Researcher: The target is a DUF1428 domain-containing protein from Marinovum sp.

Target sequence: MYIEGLVIPVKKDRLEDYRIWAERLAQVFLDHGATRVVESVGHGLEQGKLTSFPRAVMLEDDEVAVFSWMEFPDKETRDTGMTAAFEDPRMGNTDDMPMDGKRIIFGGFETLVDRS

Starting nanobody, numbered sequentially: QVQLVESGGGSVQAGGSLRLSCAASGYTDSIFAVAWFRQAPGKGDERVAVILIAYRSANYADSVKGRFTISQDNAKNTVYLQMNSLKPEDTALYYCASTDYDYFSTKYDNWGQGTQVTVSS

Predicted starting complex, target first:
């Protein structure tokens, strides 16, 4: 299992717009090889002494942090799936995005422990 | 601002190879994706290859799959298009475009002027 992990700063007054947008994009990623997509809104996040979820994305007072991940079978499927999703018309354009994509942090993670 | 400059175009016989370069300058840290497009006479623009810089992952139009390879050299801020087994129908103005660093953005904000590729029988 391979994870695409993200932290996304979202304006509090745009959170419902984000939910609608994220629902559409989740289906795009699922169609291109993701096995699960989860979007979670930060709740009571600490600012931390050195670092934190809020600090990682330069979170503003009027924003929430969304912790998001996509599960893929492996890295190759994540790589090809992300490239195919990029070209999917359902992604929309920059004018449709309910947040600033420039402050998103993201990366790929190999599963180290998987228990349920 | 990002500026893109293409090079490596020219004339070649069918079956030959060329390598195009797309050199980026300016705010190159803002680049998320780079694509090669081509404009053939009497046809609309075609996206022939795209690479997502962070993933080093590429996708290709069916018309060039298996013959063209897109790659990146981040030290030189340059993206390449290796074109093999060229056909007369590959004759076109080839140009590159890039997106700004917006993780979900699919808008190409920066465009090069292009380099001509001519493939003769």
């Amino acid at each position: 299992m391979y994870i695409e992990g993200l932290v996304i700063p979202v304006k509090k007054d745009r959170l419902e717009d984000y939910r609608i947008w994220a629902e559409r994009l989740a289906q795009v990623f699922l169609d291109h090889g993701a096995t699960r997509v989860v979007e979670s809104v930060g709740h009571g996040l600490e600012q931390g002494k050195l670092t934190s979820f809020p600090r990682a994305v330069m979170l503003e007072d009027d924003e929430v942090a969304v912790f998001s991940w996509m599960e893929f079978p492996d890295k190759e499927t994540r790589d090809t799936g992300m490239t195919a999703a990029f070209e999917d018309p359902r992604m929309g354009n920059t004018d449709d995005m309910p947040m600033d994509g420039k402050r998103i942090i993201f990366g790929g993670f190999e599963t180290l422990v998987d228990r349920s | 601002q990002v500026q893109l400059v293409e090079s490596g175009g020219g004339s070649v016989q069918a079956g030959g190879s060329l390598r195009l370069s797309c050199a980026a300058s300016g705010y190159t840290d803002s680049i998320f994706a780079v694509a090669w497009f081509r404009q053939a006479p009497g046809k609309g623009d075609e996206r022939v290859a795209v690479i997502l810089i962070a993933y080093r992952s590429a996708n290709y139009a069916d018309s060039v799959k298996g013959r063209f390879t897109i790659s990146q050299d981040n030290a030189k801020n340059t993206v390449y298009l290796q074109m093999n087994s060229l056909k007369p129908e590959d004759t076109a103005l080839y140009y590159c475009a890039s997106t700004d660093y917006d993780y979900f953005s699919t808008k190409y904000d920066n465009w090069g002027q292009g380099t001509q590729v001519t493939v003769s029988s």

Modeller: Every structure here, and every verdict on whether binding rises, falls or holds, is computed rather than measured.

Researcher: The first step makes S30D, A54Y, S57T and D102N in the binder. Ser30 has no stable contact, Ala54 meets target Phe106, and Ser57 hydrogen-bonds to target Asp79 and Thr83. Asp102 forms a salt bridge with target Lys102 but sits near target Asp100. Is this bad news for binding?

Modeller: No, predicted binding rises, making this the current lead. Asp30 grazes target Lys102, Tyr54 rests on Phe106, Thr57 keeps the Thr83 bond, and Asn102 lies against Met97 and Gly101. Removing repulsion from target Asp100 may help, but no substitution can be credited alone.

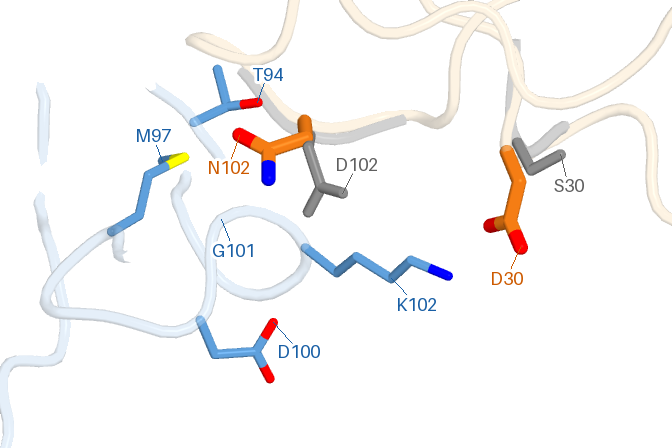
D102N and S30D near target Met97, Asp100, Gly101 and Lys102, with old side chains gray, new ones orange and target residues blue. The close-ups each come from a single predicted structure, whose polar contacts are dashed; the text goes by what most predictions agree on, which may be fewer bonds.

Researcher: Rate Y101R with Y103I: helps, hurts or neutral? Both tyrosines touch target Phe106, and Tyr103 also contacts Leu6 and Met82 and hydrogen-bonds to Glu4.

Modeller: It helps in the prediction, and both carry forward. Arg101 bonds to the target backbone at Lys102 and Ile104. Ile103 gives up the Glu4 bond but nestles against target Met82, Ile104 and Phe106, a greasy patch that plausibly suits it.

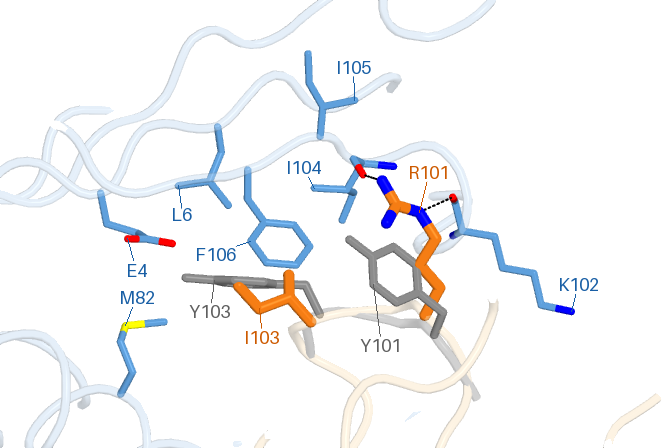
Y103I and Y101R near target Glu4, Met82, Lys102, Ile104 and Phe106.

Researcher: With A33L, L52G and F104Y, does the binder hold on differently? Ala33 touches target Phe86, Leu52 touches Thr83 and Phe86, and Phe104 fills a pocket of Leu6, Trp21, Leu25, Phe29, Met91, Met97 and Ile104.

Modeller: Yes, its predicted hold is far weaker. Leu33 still meets target Phe86, but Gly52 makes no lasting contact, and Tyr104 brings a hydroxyl into the oily pocket. Either could be costly.

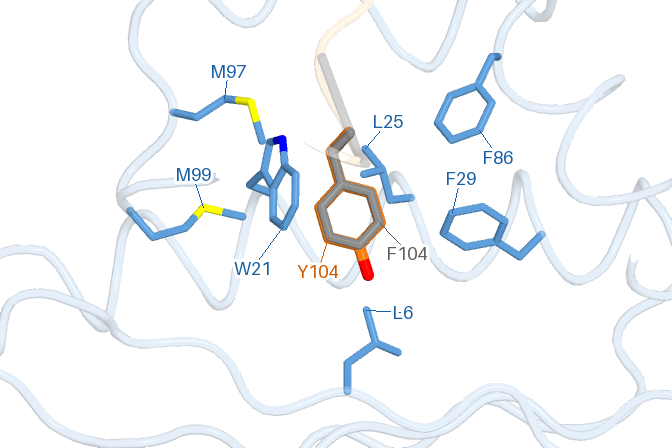
F104Y among target Leu6, Trp21, Leu25, Phe29 and Met97.

Researcher: Is N102D alone bad news? Asn102 lies against target Met97 and Gly101.

Modeller: Yes, predicted binding suffers. The aspartate keeps only Gly101, and the original salt bridge does not return. A neutral amide probably sits more comfortably near the target's acidic Asp100.

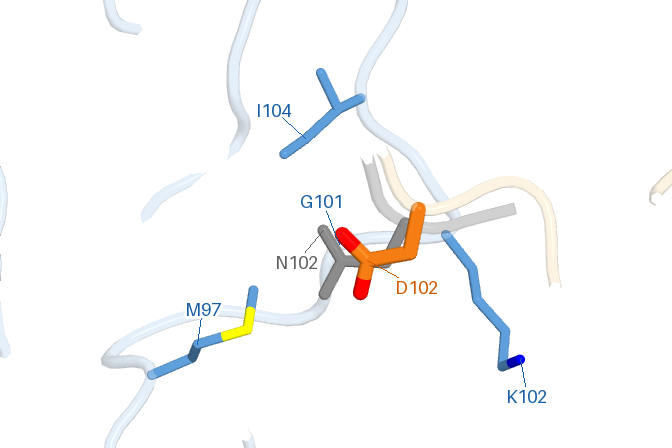
N102D beside target Met97, Gly101 and Lys102.

Researcher: How would you rate N102W, replacing that same asparagine against target Met97 and Gly101?

Modeller: It hurts in the model. Tryptophan touches only Gly101, and the binder's Arg101 and Phe104 lose contacts with target Ile104. Being uncharged is evidently not enough, and the bulk may disturb the loop.

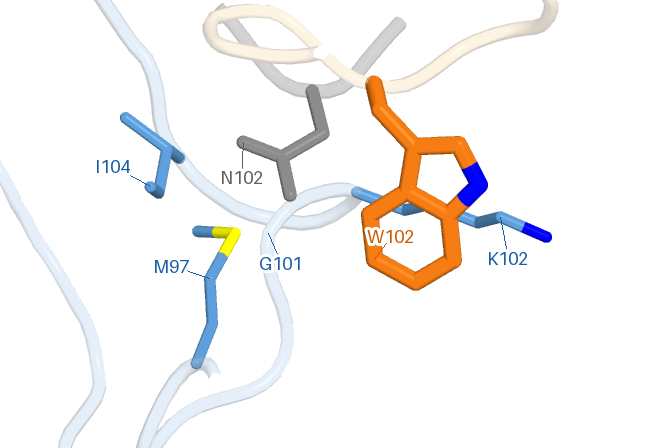
N102W beside target Met97, Gly101 and Ile104.

Researcher: Does L52Y change the grip? Leu52 sits on target Thr83 and Phe86.

Modeller: Yes, the predicted grip improves, and this becomes the current lead. Tyr52 keeps both contacts and hydrogen-bonds to target Glu87. Its ring covers the helix while its hydroxyl can reach the acid, which may explain the gain.

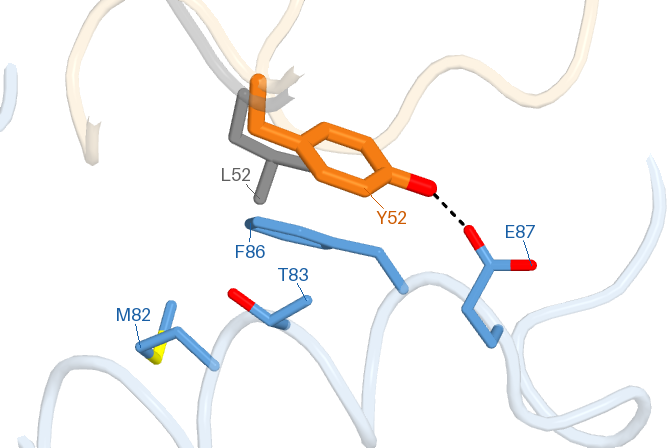
L52Y beside target Thr83, Phe86 and Glu87.

Researcher: Is D100R bad news? The binder's Asp100 forms a salt bridge with target Lys102.

Modeller: Yes, predicted binding suffers badly. Arg100 finds no stable partner. Reversing the charge removes the salt bridge and likely adds repulsion from the lysine.

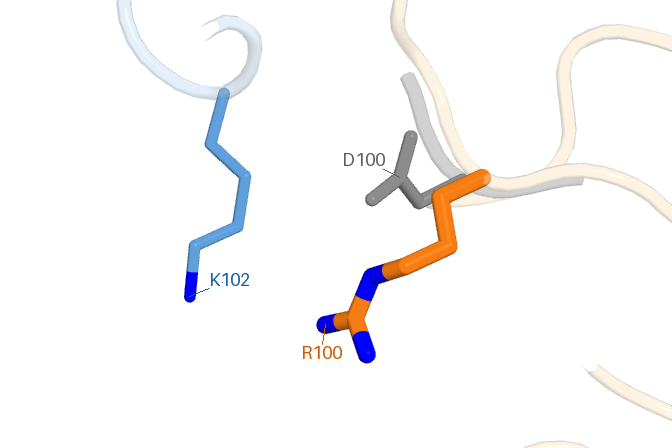
D100R near target Lys102.

Researcher: Rate R101E. Arg101 touches target Lys102 and bonds to the backbone there and at Ile104.

Modeller: It hurts, by the prediction. Glu101 only brushes Lys102. Glutamate cannot donate hydrogen bonds to backbone carbonyls, and its charge may be unwelcome beside them, even with a lysine nearby.

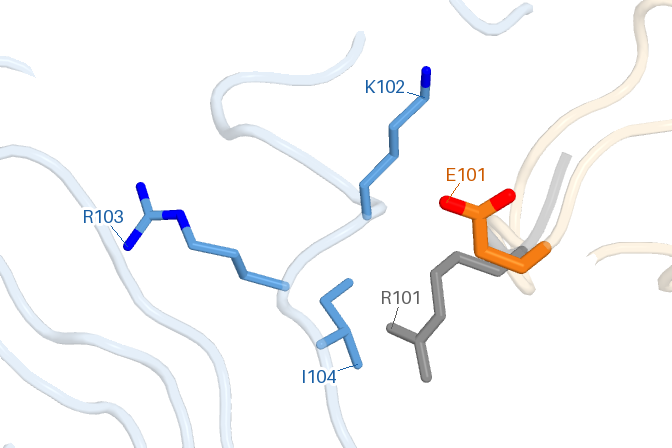
R101E near target Lys102, Arg103 and Ile104.

Researcher: What happens to the hold with F32W, Y52W, D100P and I103T? Phe32 and Ile103 touch target Phe86 and Phe106, Tyr52 meets Thr83, Phe86 and Glu87, and Asp100 pairs with Lys102.

Modeller: The modelled hold weakens greatly. Both tryptophans keep their neighbours, though Trp52 lacks the Glu87 bond. Pro100 loses the salt bridge, and Thr103 trades hydrophobic packing for a bond to target Gly101's backbone. Those losses are plausible causes, but cannot be separated.

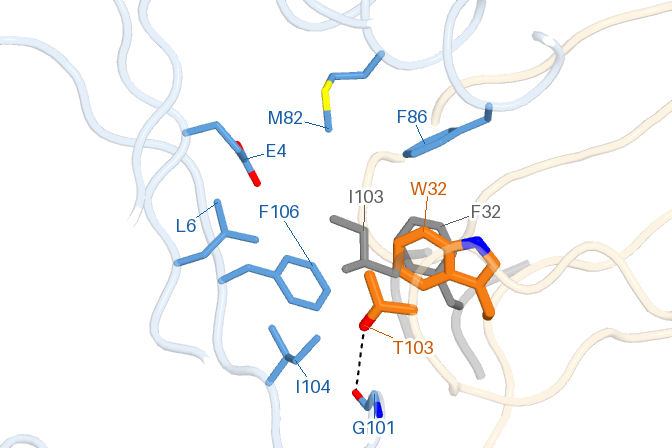
I103T and F32W near target Phe86, Gly101 and Phe106.

Researcher: Are Y52L, R56G and T99I bad news? Tyr52 touches target Thr83 and Phe86 and bonds to Glu87, while Arg56 and Thr99 have no stable contacts.

Modeller: No, predicted binding rises, and all three enter the current lead. Leu52 keeps the packing without the bond, Gly56 touches nothing, and Ile99 reaches target Phe86. The binder's Tyr54 also gains a bond to target Glu4. Since tyrosine beat leucine at 52 earlier, the gain probably involves the other two substitutions.

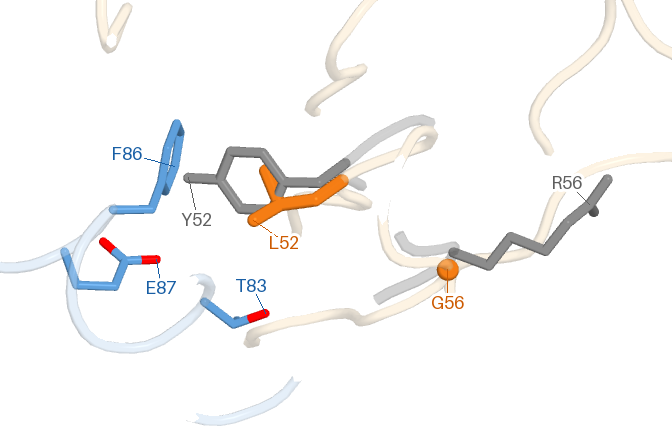
Y52L and R56G, with target Thr83, Phe86 and Glu87.

Researcher: Helps, hurts or neutral for I103Y? Ile103 now touches target Glu4, Met82 and Phe106.

Modeller: It hurts in the model. Tyr103 bonds to target Glu4 and the Gly101 backbone and touches Leu6, Ile104 and Phe106, but leaves Met82. Isoleucine's shape may simply fit better, since extra hydrogen bonds do not compensate.

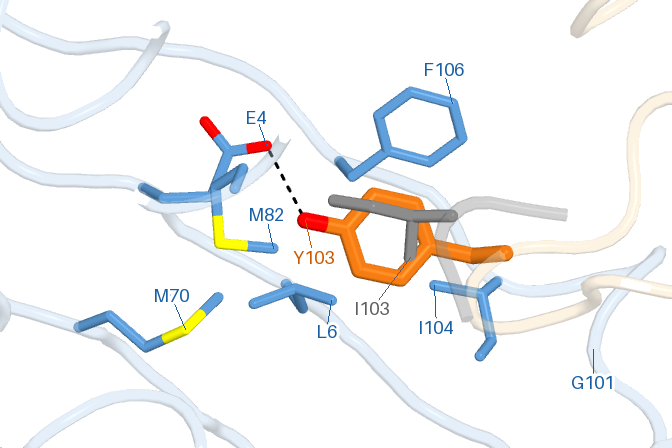
I103Y among target Glu4, Leu6, Met82, Ile104 and Phe106.

Researcher: Does the binder hold differently with Y54F, T57S and N102D? Tyr54 rests on target Phe106 and bonds to Glu4 and the Gly108 backbone. Thr57 meets Asp79 and bonds to Thr83, and Asn102 touches Met97 and Gly101.

Modeller: Yes, it is predicted to hold far less well. Phe54 keeps only target Phe106, Ser57 only packing against Thr83, and Asp102 only Gly101. N102D was already unfavorable alone, and the lost hydrogen bonds likely add to the cost.

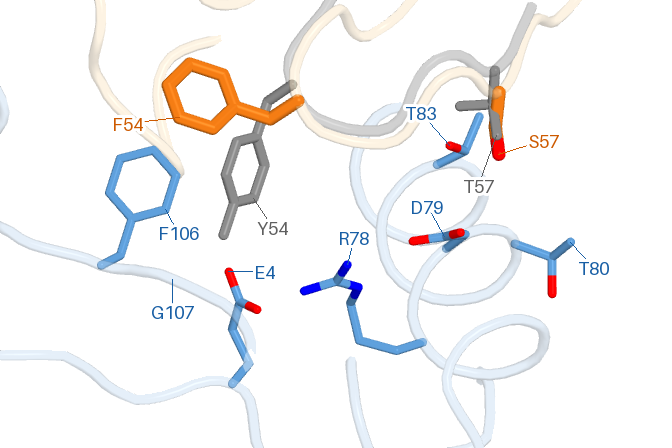
Y54F and T57S near target Glu4, Asp79, Thr83 and Phe106.

Researcher: Is R101M bad news? In the current lead, Arg101 lies against target Phe106.

Modeller: No, it is neutral news in the prediction, so arginine stays. Met101 makes the same contact, suggesting that a long side chain serves here without a positive charge.

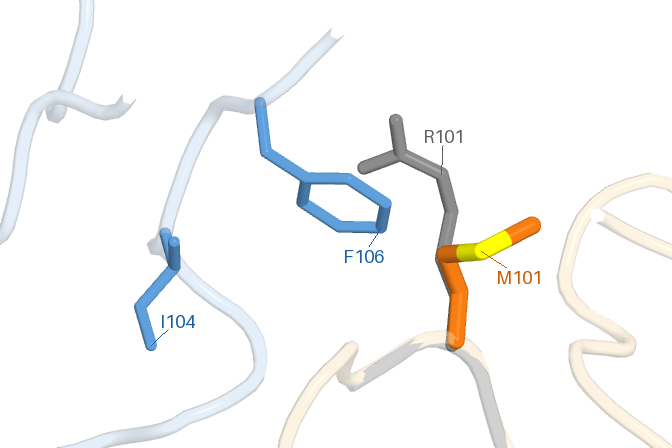
R101M beside target Ile104 and Phe106.

Researcher: Rate L52D, N59S, F104W and S105R. Leu52 covers target Thr83 and Phe86, Asn59 bonds to Glu87, Phe104 fills the hydrophobic pocket, and Ser105 bonds to Thr94.

Modeller: Together they hurt predicted binding severely. Asp52 and Ser59 only skim their former partners, Trp104 loses target Met91 and Ile104, and Arg105 leaves Thr94 for Phe86. Several anchors loosen at once, so no single cause stands out.

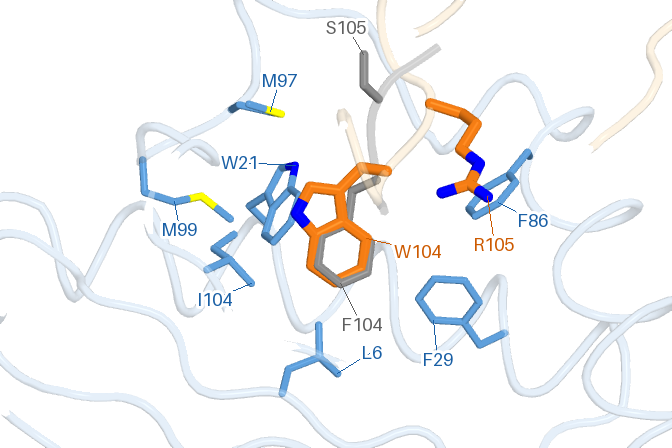
F104W and S105R near target Trp21, Phe29, Phe86 and Met97.

Researcher: Do Y55M, D100S and T106N alter the grip? Tyr55 lies against target Arg78, Asp79 and Met82, Asp100 pairs with Lys102, and Thr106 touches Phe86 and makes a backbone bond to Thr94.

Modeller: Yes, the computed grip is much weaker. Met55 loses target Arg78, Ser100 has no stable contact, and Asn106 keeps only Phe86. The missing salt bridge is again a suspect, though not isolated here.

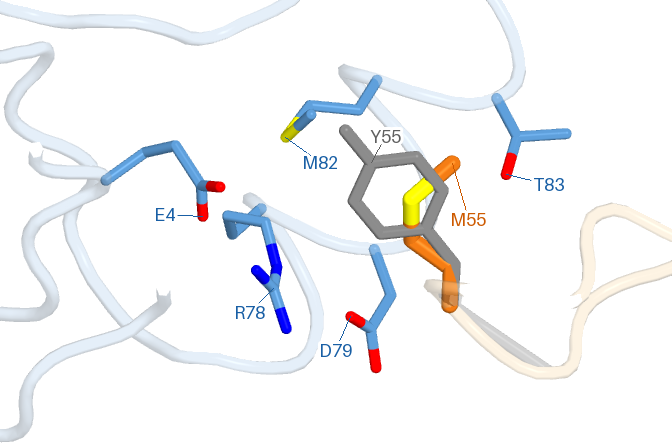
Y55M beside target Arg78, Asp79 and Met82.

Researcher: Is I103A with F104W bad news? Ile103 touches target Glu4, Met82 and Phe106, and Phe104 occupies the pocket.

Modeller: Yes, predicted binding drops steeply. Ala103 merely grazes target Thr94 and Met97. Trp104 picks up Phe86 and Phe106 but loses Trp21, Leu25, Met91 and Ile104. Alanine may be too small and tryptophan too large to seat properly.

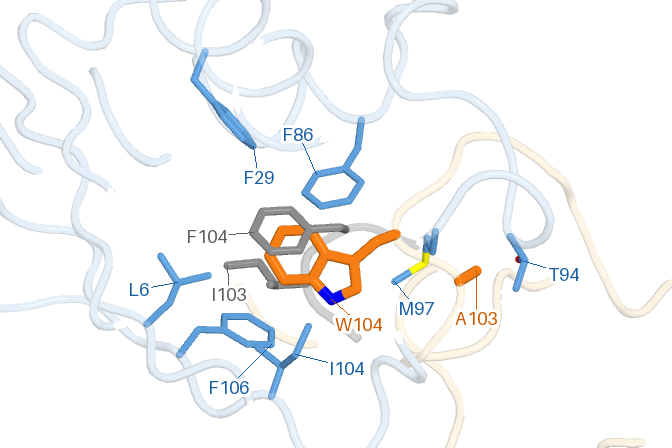
F104W and I103A near target Leu6, Phe29, Phe86, Met97 and Phe106.

Researcher: How do Y54H, N102A and I103V rate? Tyr54 contacts target Glu4, Phe106 and Gly108, Asn102 meets Met97 and Gly101, and Ile103 touches Glu4, Met82 and Phe106.

Modeller: They hurt greatly in the model. His54 and Val103 keep only target Phe106, while Ala102 touches Gly101 and Ile104. The shorter side chains seem unable to reach their former partners.

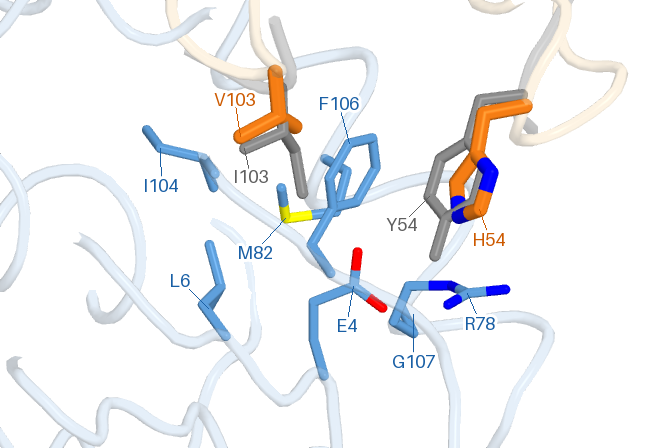
Y54H and I103V near target Glu4, Met82 and Phe106.

Researcher: Would the hold change with L52N and I103V? Leu52 sits on target Thr83 and Phe86, and Ile103 on Glu4, Met82 and Phe106.

Modeller: Yes, the predicted hold falls sharply. Asn52 hardly reaches the helix. Val103 touches target Ile104 and Phe106 and makes a backbone bond with Gly101, but loses Glu4 and Met82. Poorer hydrophobic packing at either position could be responsible.

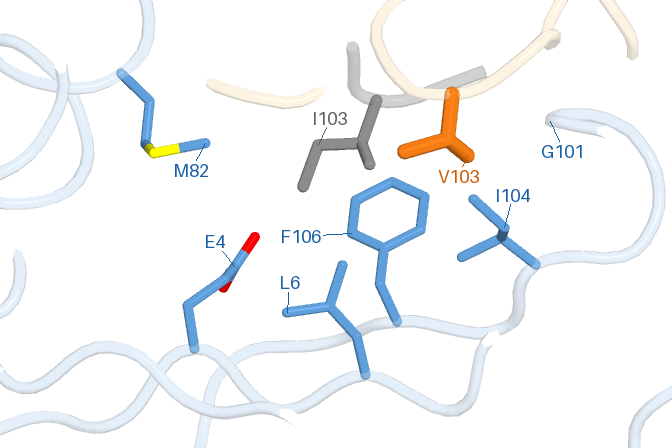
I103V near target Met82, Gly101, Ile104 and Phe106.

Researcher: Are Y54D and Y55N bad news? Tyr54 contacts target Glu4, Phe106 and Gly108, and Tyr55 contacts Arg78, Asp79 and Met82.

Modeller: Yes, predicted binding suffers heavily. Asp54 has no stable contact and may be repelled by target Glu4. Asn55 bonds to Asp79 but loses Arg78 and Met82. Small polar groups probably cannot replace the surface of two rings.

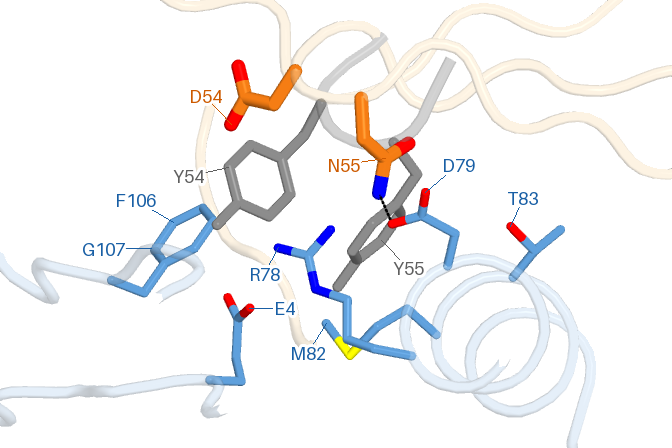
Y55N and Y54D near target Glu4, Arg78, Asp79, Met82 and Phe106.

Researcher: Which design comes out best?

Modeller: The current lead, carrying S30D, A54Y, R56G, S57T, T99I, Y101R, D102N and Y103I. It is predicted to bind far better than the start, with a confidently modelled interface.

Final sequence: QVQLVESGGGSVQAGGSLRLSCAASGYTDDIFAVAWFRQAPGKGDERVAVILIYYGTANYADSVKGRFTISQDNAKNTVYLQMNSLKPEDTALYYCASIDRNIFSTKYDNWGQGTQVTVSS

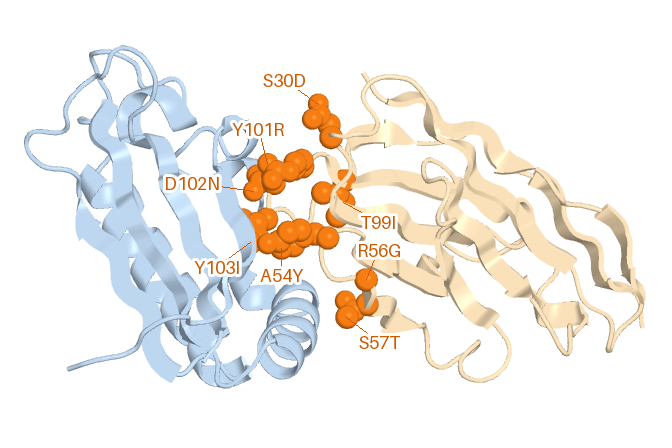
The final complex, with the target pale blue, the binder pale orange and side chains that differ from the start as orange spheres.

Researcher: What does this target want from a binder?

Modeller: The predictions favor a hydrophobic core: binder Phe104 in the pocket around target Trp21, Leu25 and Phe29, and Ile103 against Met82 and Phe106. Target Phe86 is covered by the binder's Val50, Ile99 and leucine or tyrosine at 52. Binder Tyr54 and Tyr55 add broad packing, with Tyr54 bonding to target Glu4.

Around that core, they favor binder Asp100 opposite target Lys102, asparagine at 102, and arginine or methionine at 101. Binder Arg47 and Asn59 engage target Glu87, Thr57 bonds to Thr83, and binder residues 105 to 107 hold target Thr94 and Asp95.

They disfavor arginine at binder position 100, glutamate at 101, aspartate or tryptophan at 102, and tyrosine at 103. Replacing Phe104 or putting small side chains at 52, 54, 55 or 103 also fares poorly in the models, though that evidence comes only from combined substitutions.